Interviewer: A glutamate near the end of a helix sits at the heart of this site, on a DUF211 domain-containing protein from Thermoprotei. The binder is a nanobody, numbered sequentially along its chain.

Target: MIKRLVLDVLIPIKGPSIVDIAENLSRVKGVNAVNITVKEVDVETQNIIVVIEGENIDFGETRVLIEELGGVIHSVDQVVAGKKIVEVPREIYEEL

Starting nanobody: EVQLVESGGGLVQAGGSLRLSCVASGIGASIYSMAWYRQPPGNERDWVATITRVGPAYADSVKGRFTVSRDNAKNTLYLQMNSLEPEDTATYYCWDTRNKIWGQGTLVTVSS

Here is the predicted structure of the unmutated complex.
């Protein structure tokens, strides 16, 4: 059961905004909350960090929805699965 | 190869309505990964609307006035445009996000 996904995503500047993407991702079954933070902005693209929390999140459905909105997932930076969320220890977190 | 053909553009007075169609054809054609964009005169193309698996998504400038829909049997994407404003004047394109293909465009002119 996936409870959190942290995704590094690239989106075009001329496409759906981070607001549009966050609103649509929040409608996916199993998703309780979405946070999107802009990491870097280029002339044609934005690099964003997408954090999704919920119960039994479907990665495949999430990926396809991001792609439908023009995004490309560069990497899956964090996955939390199981009955509860386990946070990264502080010493490891400082190196992220 | 996938081809996209838009139609339904024309001249309309402010406050009026138009319905655009985009017919997708060819091997690999699908209306599930398609969007509407528009290019105002002298400007770049801007996103208008997309149908996604969780419903339609709209640019802020058209929310409440435009409705995107599809007919799977006809492989056709529609854009219903209501309460048109002069600022909606543009060439409207459909875009296949998966195949990275643009249609030819259909001109919409909204007069005041």
């Amino acid at each position: 059961m996936i409870k959190r996904l942290v995704l590094d995503v690239l989106i075009p500047i001329k496409g759906p905004s981070i607001v549009d993407i966050a609103e649509n991702l929040s409608r996916v079954k199993g998703v309780n909350a979405v946070n999107i933070t802009v990491k870097e902005v280029d002339v044609e693209t934005q690099n964003i960090i997408v954090v999704i929390e919920g119960e039994n999140i479907d990665f495949g459905e999430t990926r396809v929805l991001i792609e439908e909105l023009g995004g490309v997932i560069h990497s899956v930076d964090q996955v939390v699965a199981g009955k509860k969320i386990v946070e990264v220890p502080r010493e490891i977190y400082e190196e992220l | 190869e996938v081809q996209l053909v838009e139609s339904g553009g024309g001249l309309v007075q402010a406050g009026g309505s138009l319905r655009l169609s985009c017919v997708a054809s060819g091997i690999g054609a699908s209306i599930y990964s398609m969007a509407w964009y528009r290019q105002p005169p002298g400007n770049e193309r801007d996103w208008v609307a997309t149908i996604t698996r969780v419903g339609p998504a709209y640019a802020d400038s058209v929310k409440g006035r435009f409705t995107v829909s599809r007919d799977n049997a006809k492989n056709t994407l529609y854009l219903q445009m209501n309460s048109l404003e002069p600022e909606d004047t543009a060439t409207y394109y459909c875009w296949d996000t998966r195949n990275k293909i643009w249609g030819q465009g259909t001109l919409v002119t909204v007069s005041s």

How do they meet?

Designer: Every structure and binding effect here is a prediction, with nothing measured. That glutamate is target Glu68. The nanobody's CDR2 loop lies against it and its helical neighbors Glu61, Val64, Leu65 and Leu69, and also reaches Asn24 and Arg27. The nanobody's framework meets the target loop from Lys14 to Pro16. Each candidate is compared with the parent sequence, the best design so far.

Interviewer: Is Thr52→Trp worth synthesizing if I want tighter binding?

Designer: No, it is predicted to bind worse. In CDR2, Thr52 rests against target Leu65 and Leu69. Tryptophan keeps Leu69, reaches Pro16, Asp20 and Asn24, and hydrogen-bonds to the Glu68 backbone. But it leaves Leu65, and the binder's Arg53 loses its Val64 contact and its backbone bond to Glu68. The bulky ring may displace its neighbor.

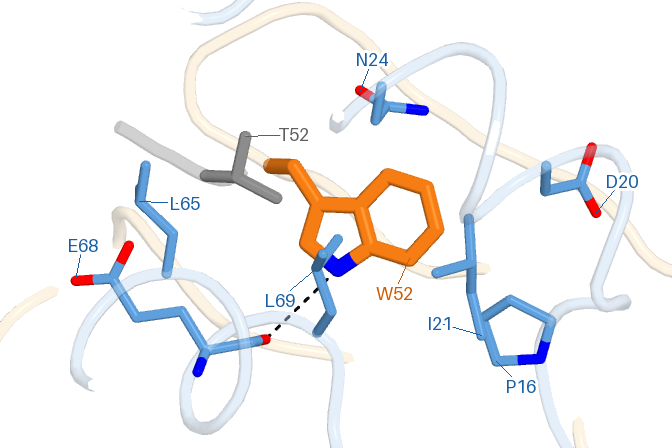
Thr52→Trp near Pro16, Asn24, Leu65 and Leu69, with the old side chain gray, the new one orange and target residues blue. Dashes in these pictures mark polar contacts in a single prediction; a bond that most other predictions lack is treated as absent in the text.

Interviewer: I need a binder at least as good as the parent sequence. Does Thr97→Tyr clear that bar?

Designer: Yes, and the prediction surpasses it. This CDR3 threonine only grazes target Glu67 and Glu68, whereas tyrosine lies against both, probably because its ring covers their aliphatic stems. The binder's Thr52 also gains contact with Glu68. Tyr97 is carried forward.

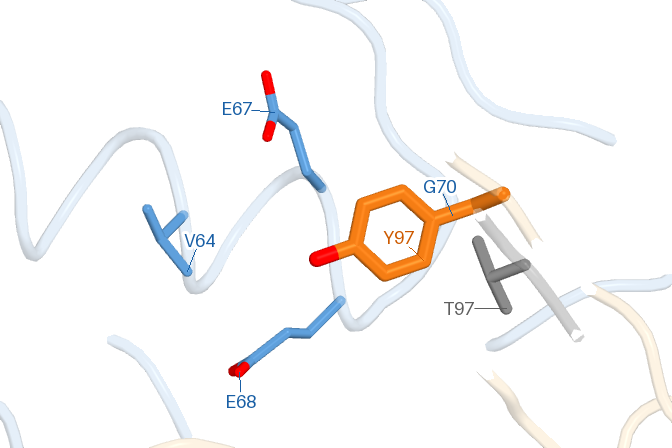
Thr97→Tyr beside target Glu67 and Glu68.

Interviewer: Good or bad for binding: Val54→Ala?

Designer: Bad, by a large predicted margin. Val54 in CDR2 nestles among target Asn24, Arg27, Val28 and Leu65. Alanine reaches only Leu65, and new polar contacts elsewhere don't compensate. Valine's branched side chain seems to fill a space that a methyl cannot.

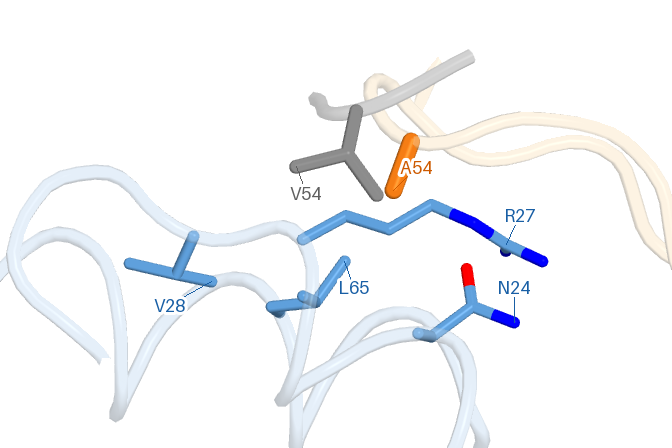
Val54→Ala among target Asn24, Arg27, Val28 and Leu65.

Interviewer: Choose one label for Arg53→Tyr: beneficial, detrimental or neutral.

Designer: Detrimental, and severely so in the prediction. This CDR2 arginine runs along target Val64 and Leu65, forms a salt bridge with Glu61 and bonds through its backbone to Glu68. With tyrosine, no reliable binding arrangement emerges. A rigid, uncharged ring is presumably a poor match for this acidic helix.

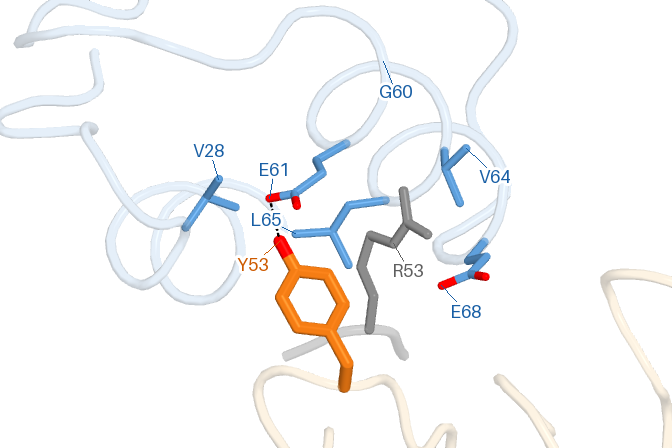
Arg53→Tyr near target Glu61, Val64, Leu65 and Glu68.

Interviewer: With Thr52→Val, is binding tightened or loosened?

Designer: Greatly loosened, by the look of the model. Thr52 touches target Leu65, Glu68 and Leu69, but the valine candidate has no dependable placement. Valine is nearly the same shape with a methyl replacing the hydroxyl, so the hydroxyl probably matters, although these contacts don't show why.

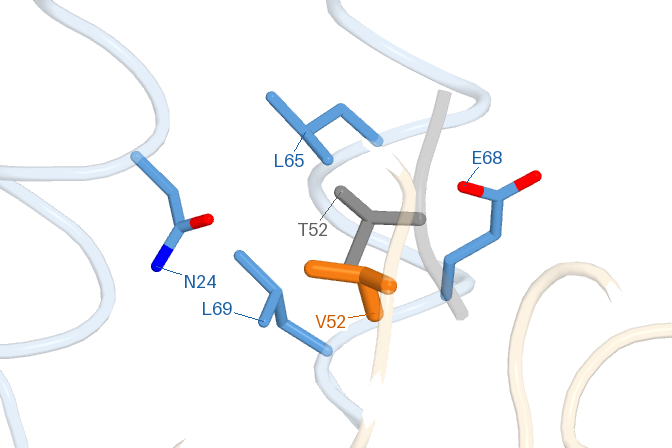
Thr52→Val near target Asn24, Leu65, Glu68 and Leu69.

Interviewer: Is binding gained or reduced with Ile51→Met + Tyr97→Leu?

Designer: Predicted binding is sharply reduced. Ile51 in CDR2 brushes target Glu68, and methionine makes no lasting contact. Leu97 still meets Glu67 and Glu68. Farther off, the framework loses the Asp46 salt bridge and the Trp47 backbone bond to target Lys14. That suggests a shifted binder, but neither substitution can be blamed alone.

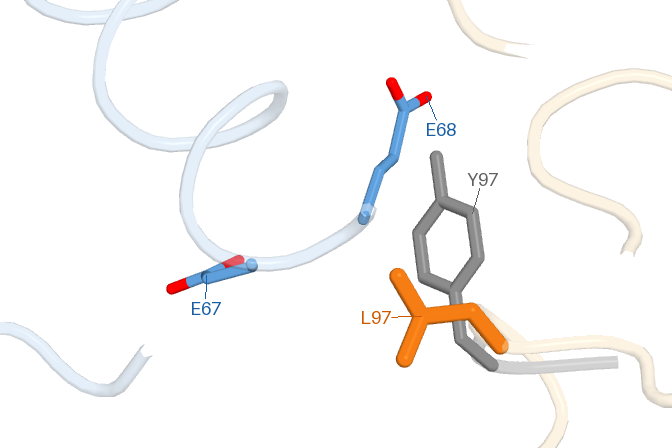
Tyr97→Leu beside target Glu67 and Glu68, with the old binder superimposed on the new pose.

Interviewer: Would Thr50→Glu be worth making for tighter binding?

Designer: No, it probably binds far worse. Thr50 in CDR2 sits at the fringe of target Glu68, and with glutamate the complex cannot be modelled with confidence. A longer, negative side chain may crowd the interface and repel Glu68.

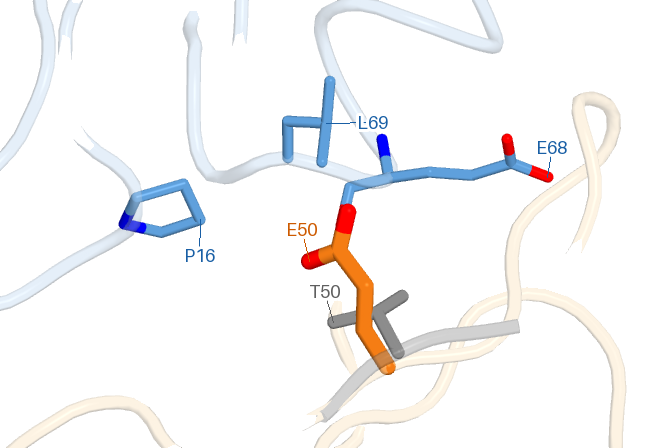
Thr50→Glu near target Pro16, Glu68 and Leu69, with the candidate superimposed on the earlier design's pose.

Interviewer: Does Ser33→Gly at least match the parent sequence?

Designer: Yes, and it is expected to exceed it. This CDR1 serine has no consistent target contact, and glycine only skims Glu68. Elsewhere, binder Tyr37 and Glu44 engage target Lys14 and Thr50 meets Pro16, while Trp47 and Arg53 give up some contacts. Removing the side chain may let the nanobody settle differently. Gly33 stays.

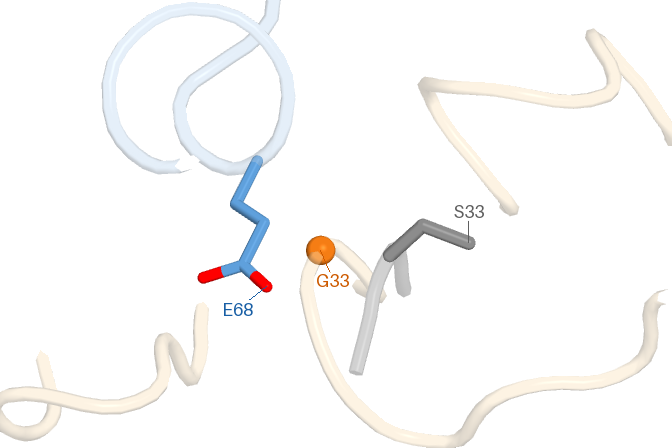
Ser33→Gly near target Glu68, with the old binder superimposed on the new pose.

Interviewer: Is Arg53→Asn good or bad for binding?

Designer: Bad, according to the prediction. In this parent sequence, Arg53 lies against target Glu68 and forms a salt bridge with it. Asparagine retains only the backbone hydrogen bond, apparently lacking the reach and charge for the rest.

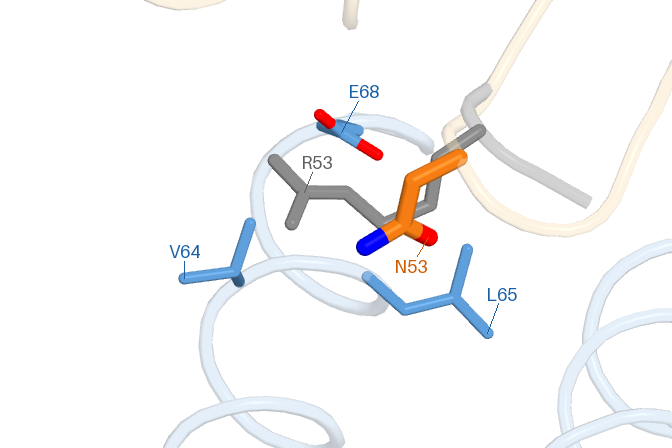
Arg53→Asn near target Val64, Leu65 and Glu68.

Interviewer: Beneficial, detrimental or neutral: Gly33→Ser + Ala57→Met?

Designer: Detrimental, as modelled. Serine hydrogen-bonds to target Glu68. In CDR2, methionine extends alanine's Asp20 contact to Pro16, Asn24 and Leu69. Yet binder Thr50 leaves Pro16, and both Thr52's contact and Arg53's backbone bond with Glu68 disappear. New contacts seem to cost established ones. Serine has already fared worse than glycine, so methionine's share is unclear.

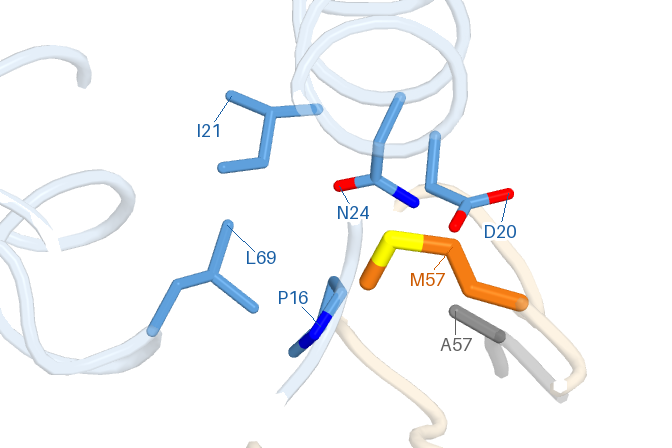
Ala57→Met near target Pro16, Asp20, Asn24 and Leu69.

Interviewer: Does Tyr97→Asn + Arg98→Lys tighten or loosen binding?

Designer: It tightens predicted binding. Tyr97 by now leans on target Leu69 and Gly70. Asparagine touches Glu68 and Gly70 and hydrogen-bonds to the Glu68 backbone, which suits a helix end, where carbonyls are often free. Next door in CDR3, Arg98 grazes Glu67, while lysine has no stable contact. The new bond is a plausible cause, but the gain belongs to the pair, and both are kept.

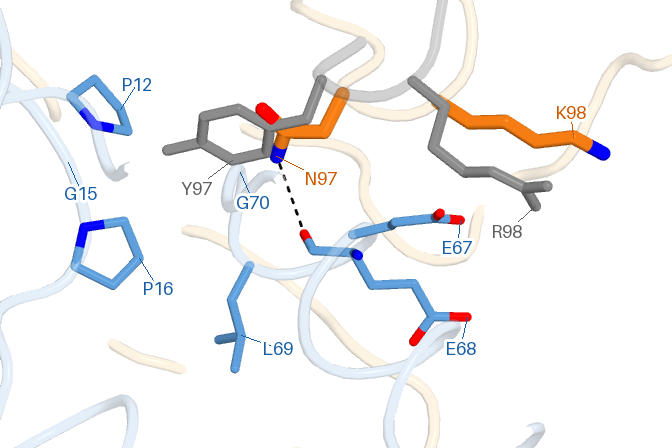
Tyr97→Asn + Arg98→Lys near target Glu67, Glu68, Leu69 and Gly70.

Interviewer: With Tyr32→Asn + Pro56→Thr, is binding gained or reduced?

Designer: Gained, in the model. Position 32 in CDR1 hardly touches target Glu68 before or after. In CDR2, Pro56 has no regular contact, whereas Thr56 bonds through its backbone to Asn24. Replacing proline frees a backbone NH and loosens the loop, which may help. Binder Thr50 and Ala57 also reach Pro16. The substitutions' effects can't be separated, and both join the parent sequence.

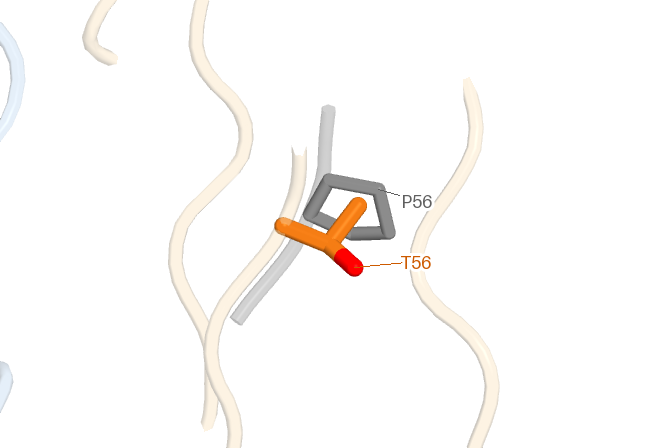
Pro56→Thr, with no target residue close enough to be drawn.

Interviewer: If I'm after tighter binding, is Thr50→Asp + Thr52→Arg worth synthesizing?

Designer: No, expect much weaker binding. Thr50 rests on target Pro16, while Thr52 hydrogen-bonds to Asn24 and touches Leu65, Glu68 and Leu69. The candidate finds no trustworthy pose. Charges probably suit this partly nonpolar patch poorly, though either substitution could be responsible.

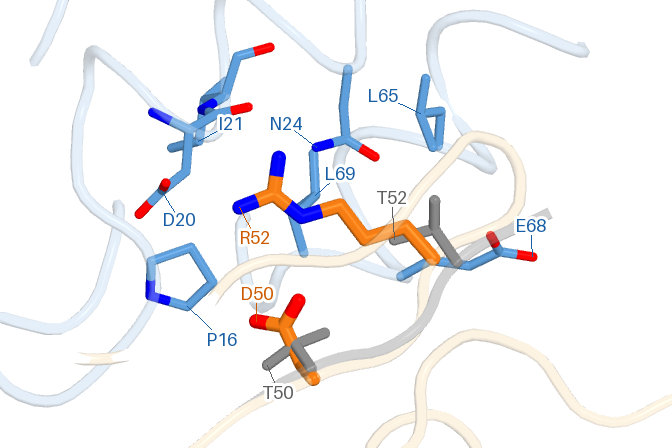
Thr50→Asp + Thr52→Arg near target Pro16, Asn24, Glu68 and Leu69, with the candidate superimposed on the earlier design's pose.

Interviewer: Does Val54→Gln + Ala57→Arg reach the bar set by the parent sequence?

Designer: No, the prediction falls short. Glutamine keeps target Arg27 and Leu65 and hydrogen-bonds to Glu61, but lets go of Asn24. Arginine trades alanine's Pro16 contact for salt bridges with Asp20 and Glu23, while approaching the like-charged Arg27. Binder Thr56 loses its bond to Asn24 too. Together, the new polar contacts apparently don't repay those costs.

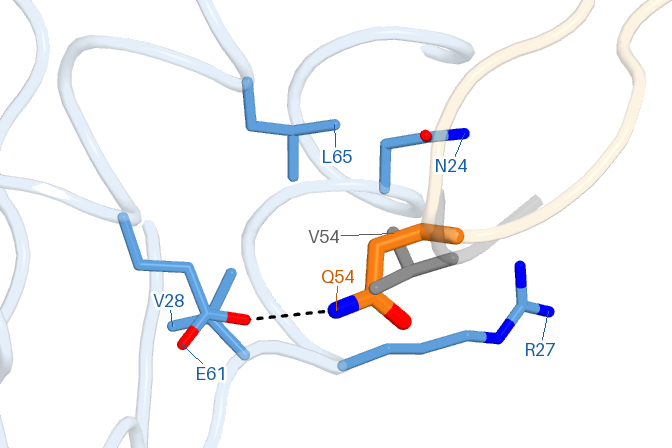
Val54→Gln near target Asn24, Arg27, Glu61 and Leu65.

Interviewer: Val54→Ser + Tyr58→Trp: good or bad?

Designer: Bad for predicted binding. Serine stays against target Leu65 but swaps valine's snug fit with Asn24 and Arg27 for hydrogen bonds. In CDR2, Tyr58 skirts Asp20, and tryptophan makes no sustained contact. Lost nonpolar bulk at 54 would agree with the alanine result, though tryptophan may contribute.

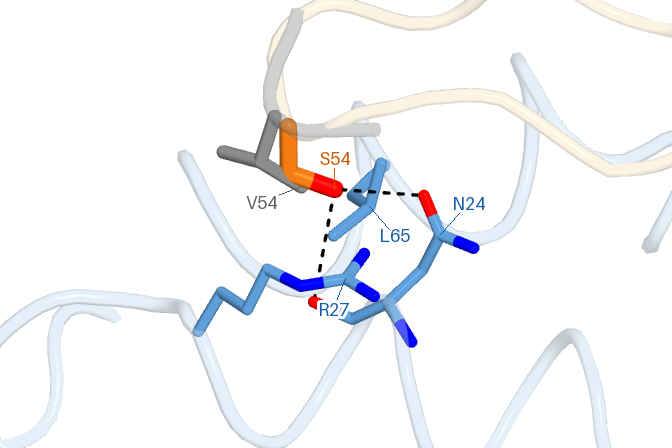
Val54→Ser beside target Asn24, Arg27 and Leu65.

Interviewer: Which label fits Ala57→Gly: beneficial, detrimental or neutral?

Designer: Neutral, with predicted binding about the same. Alanine touches target Pro16 and Asp20, while glycine merely brushes Asp20. The binder's Gly55 gains a backbone bond to Asn24, perhaps offsetting the missing methyl. The parent sequence keeps alanine.

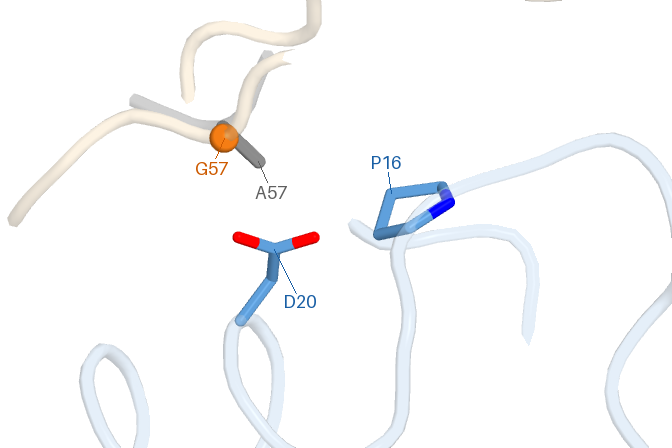
Ala57→Gly near target Pro16 and Asp20.

Interviewer: Is binding tightened or loosened by Arg53→Leu?

Designer: Loosened, the model suggests. Arg53 here forms salt bridges with target Glu61 and Glu68 and lies along Val64. Leucine preserves only the backbone bond to Glu68, and binder Asn97 shifts its hydrogen bond from the Glu68 backbone to that of Glu67. As with tyrosine and asparagine, the long, positive side chain seems to be missed.

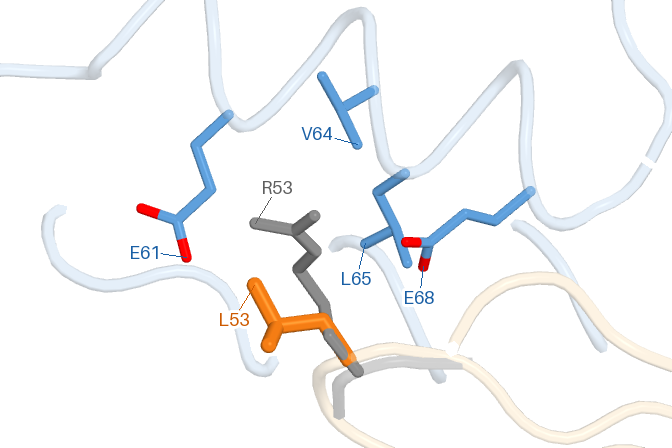
Arg53→Leu near target Glu61, Val64, Leu65 and Glu68.

Interviewer: Which design comes out best overall?

Designer: The one carrying Tyr32→Asn + Ser33→Gly + Pro56→Thr + Thr97→Asn + Arg98→Lys. It is predicted to bind far better than the start, with a confidently modelled interface.

Final nanobody: EVQLVESGGGLVQAGGSLRLSCVASGIGASINGMAWYRQPPGNERDWVATITRVGTAYADSVKGRFTVSRDNAKNTLYLQMNSLEPEDTATYYCWDNKNKIWGQGTLVTVSS

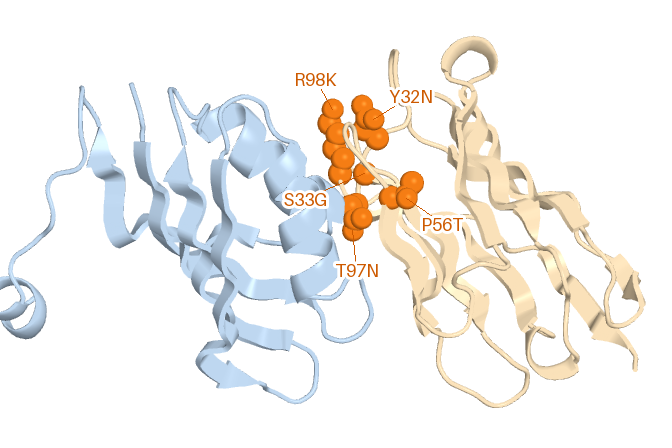
The final complex, with the target pale blue, the binder pale orange and side chains that differ from the start as orange spheres.

Interviewer: What does this target want from a binder?

Designer: The predictions favor a CDR2 core of Thr52, Arg53 and Val54. Position 52 suits a small hydroxyl-bearing side chain between target Asn24 and the leucines. Position 53 needs length and positive charge for Glu61 and Glu68, and 54 needs compact nonpolar bulk against Asn24, Arg27 and Leu65.

Around that core, they favor glycine at 33, threonine at 50, and alanine or glycine at 57. Asn97 bonding to the Glu68 backbone and Thr56 bonding to Asn24 also feature, though each arrives with a partner substitution. The binder's framework holds the target's Lys14 to Pro16 loop through Tyr37, Glu44, Asp46 and Trp47.

The predictions argue against an acid at 50, a bulky or purely nonpolar residue at 52, an uncharged one at 53 and less bulk at 54. Extra contacts are a poor bargain when they displace the ones this core already makes.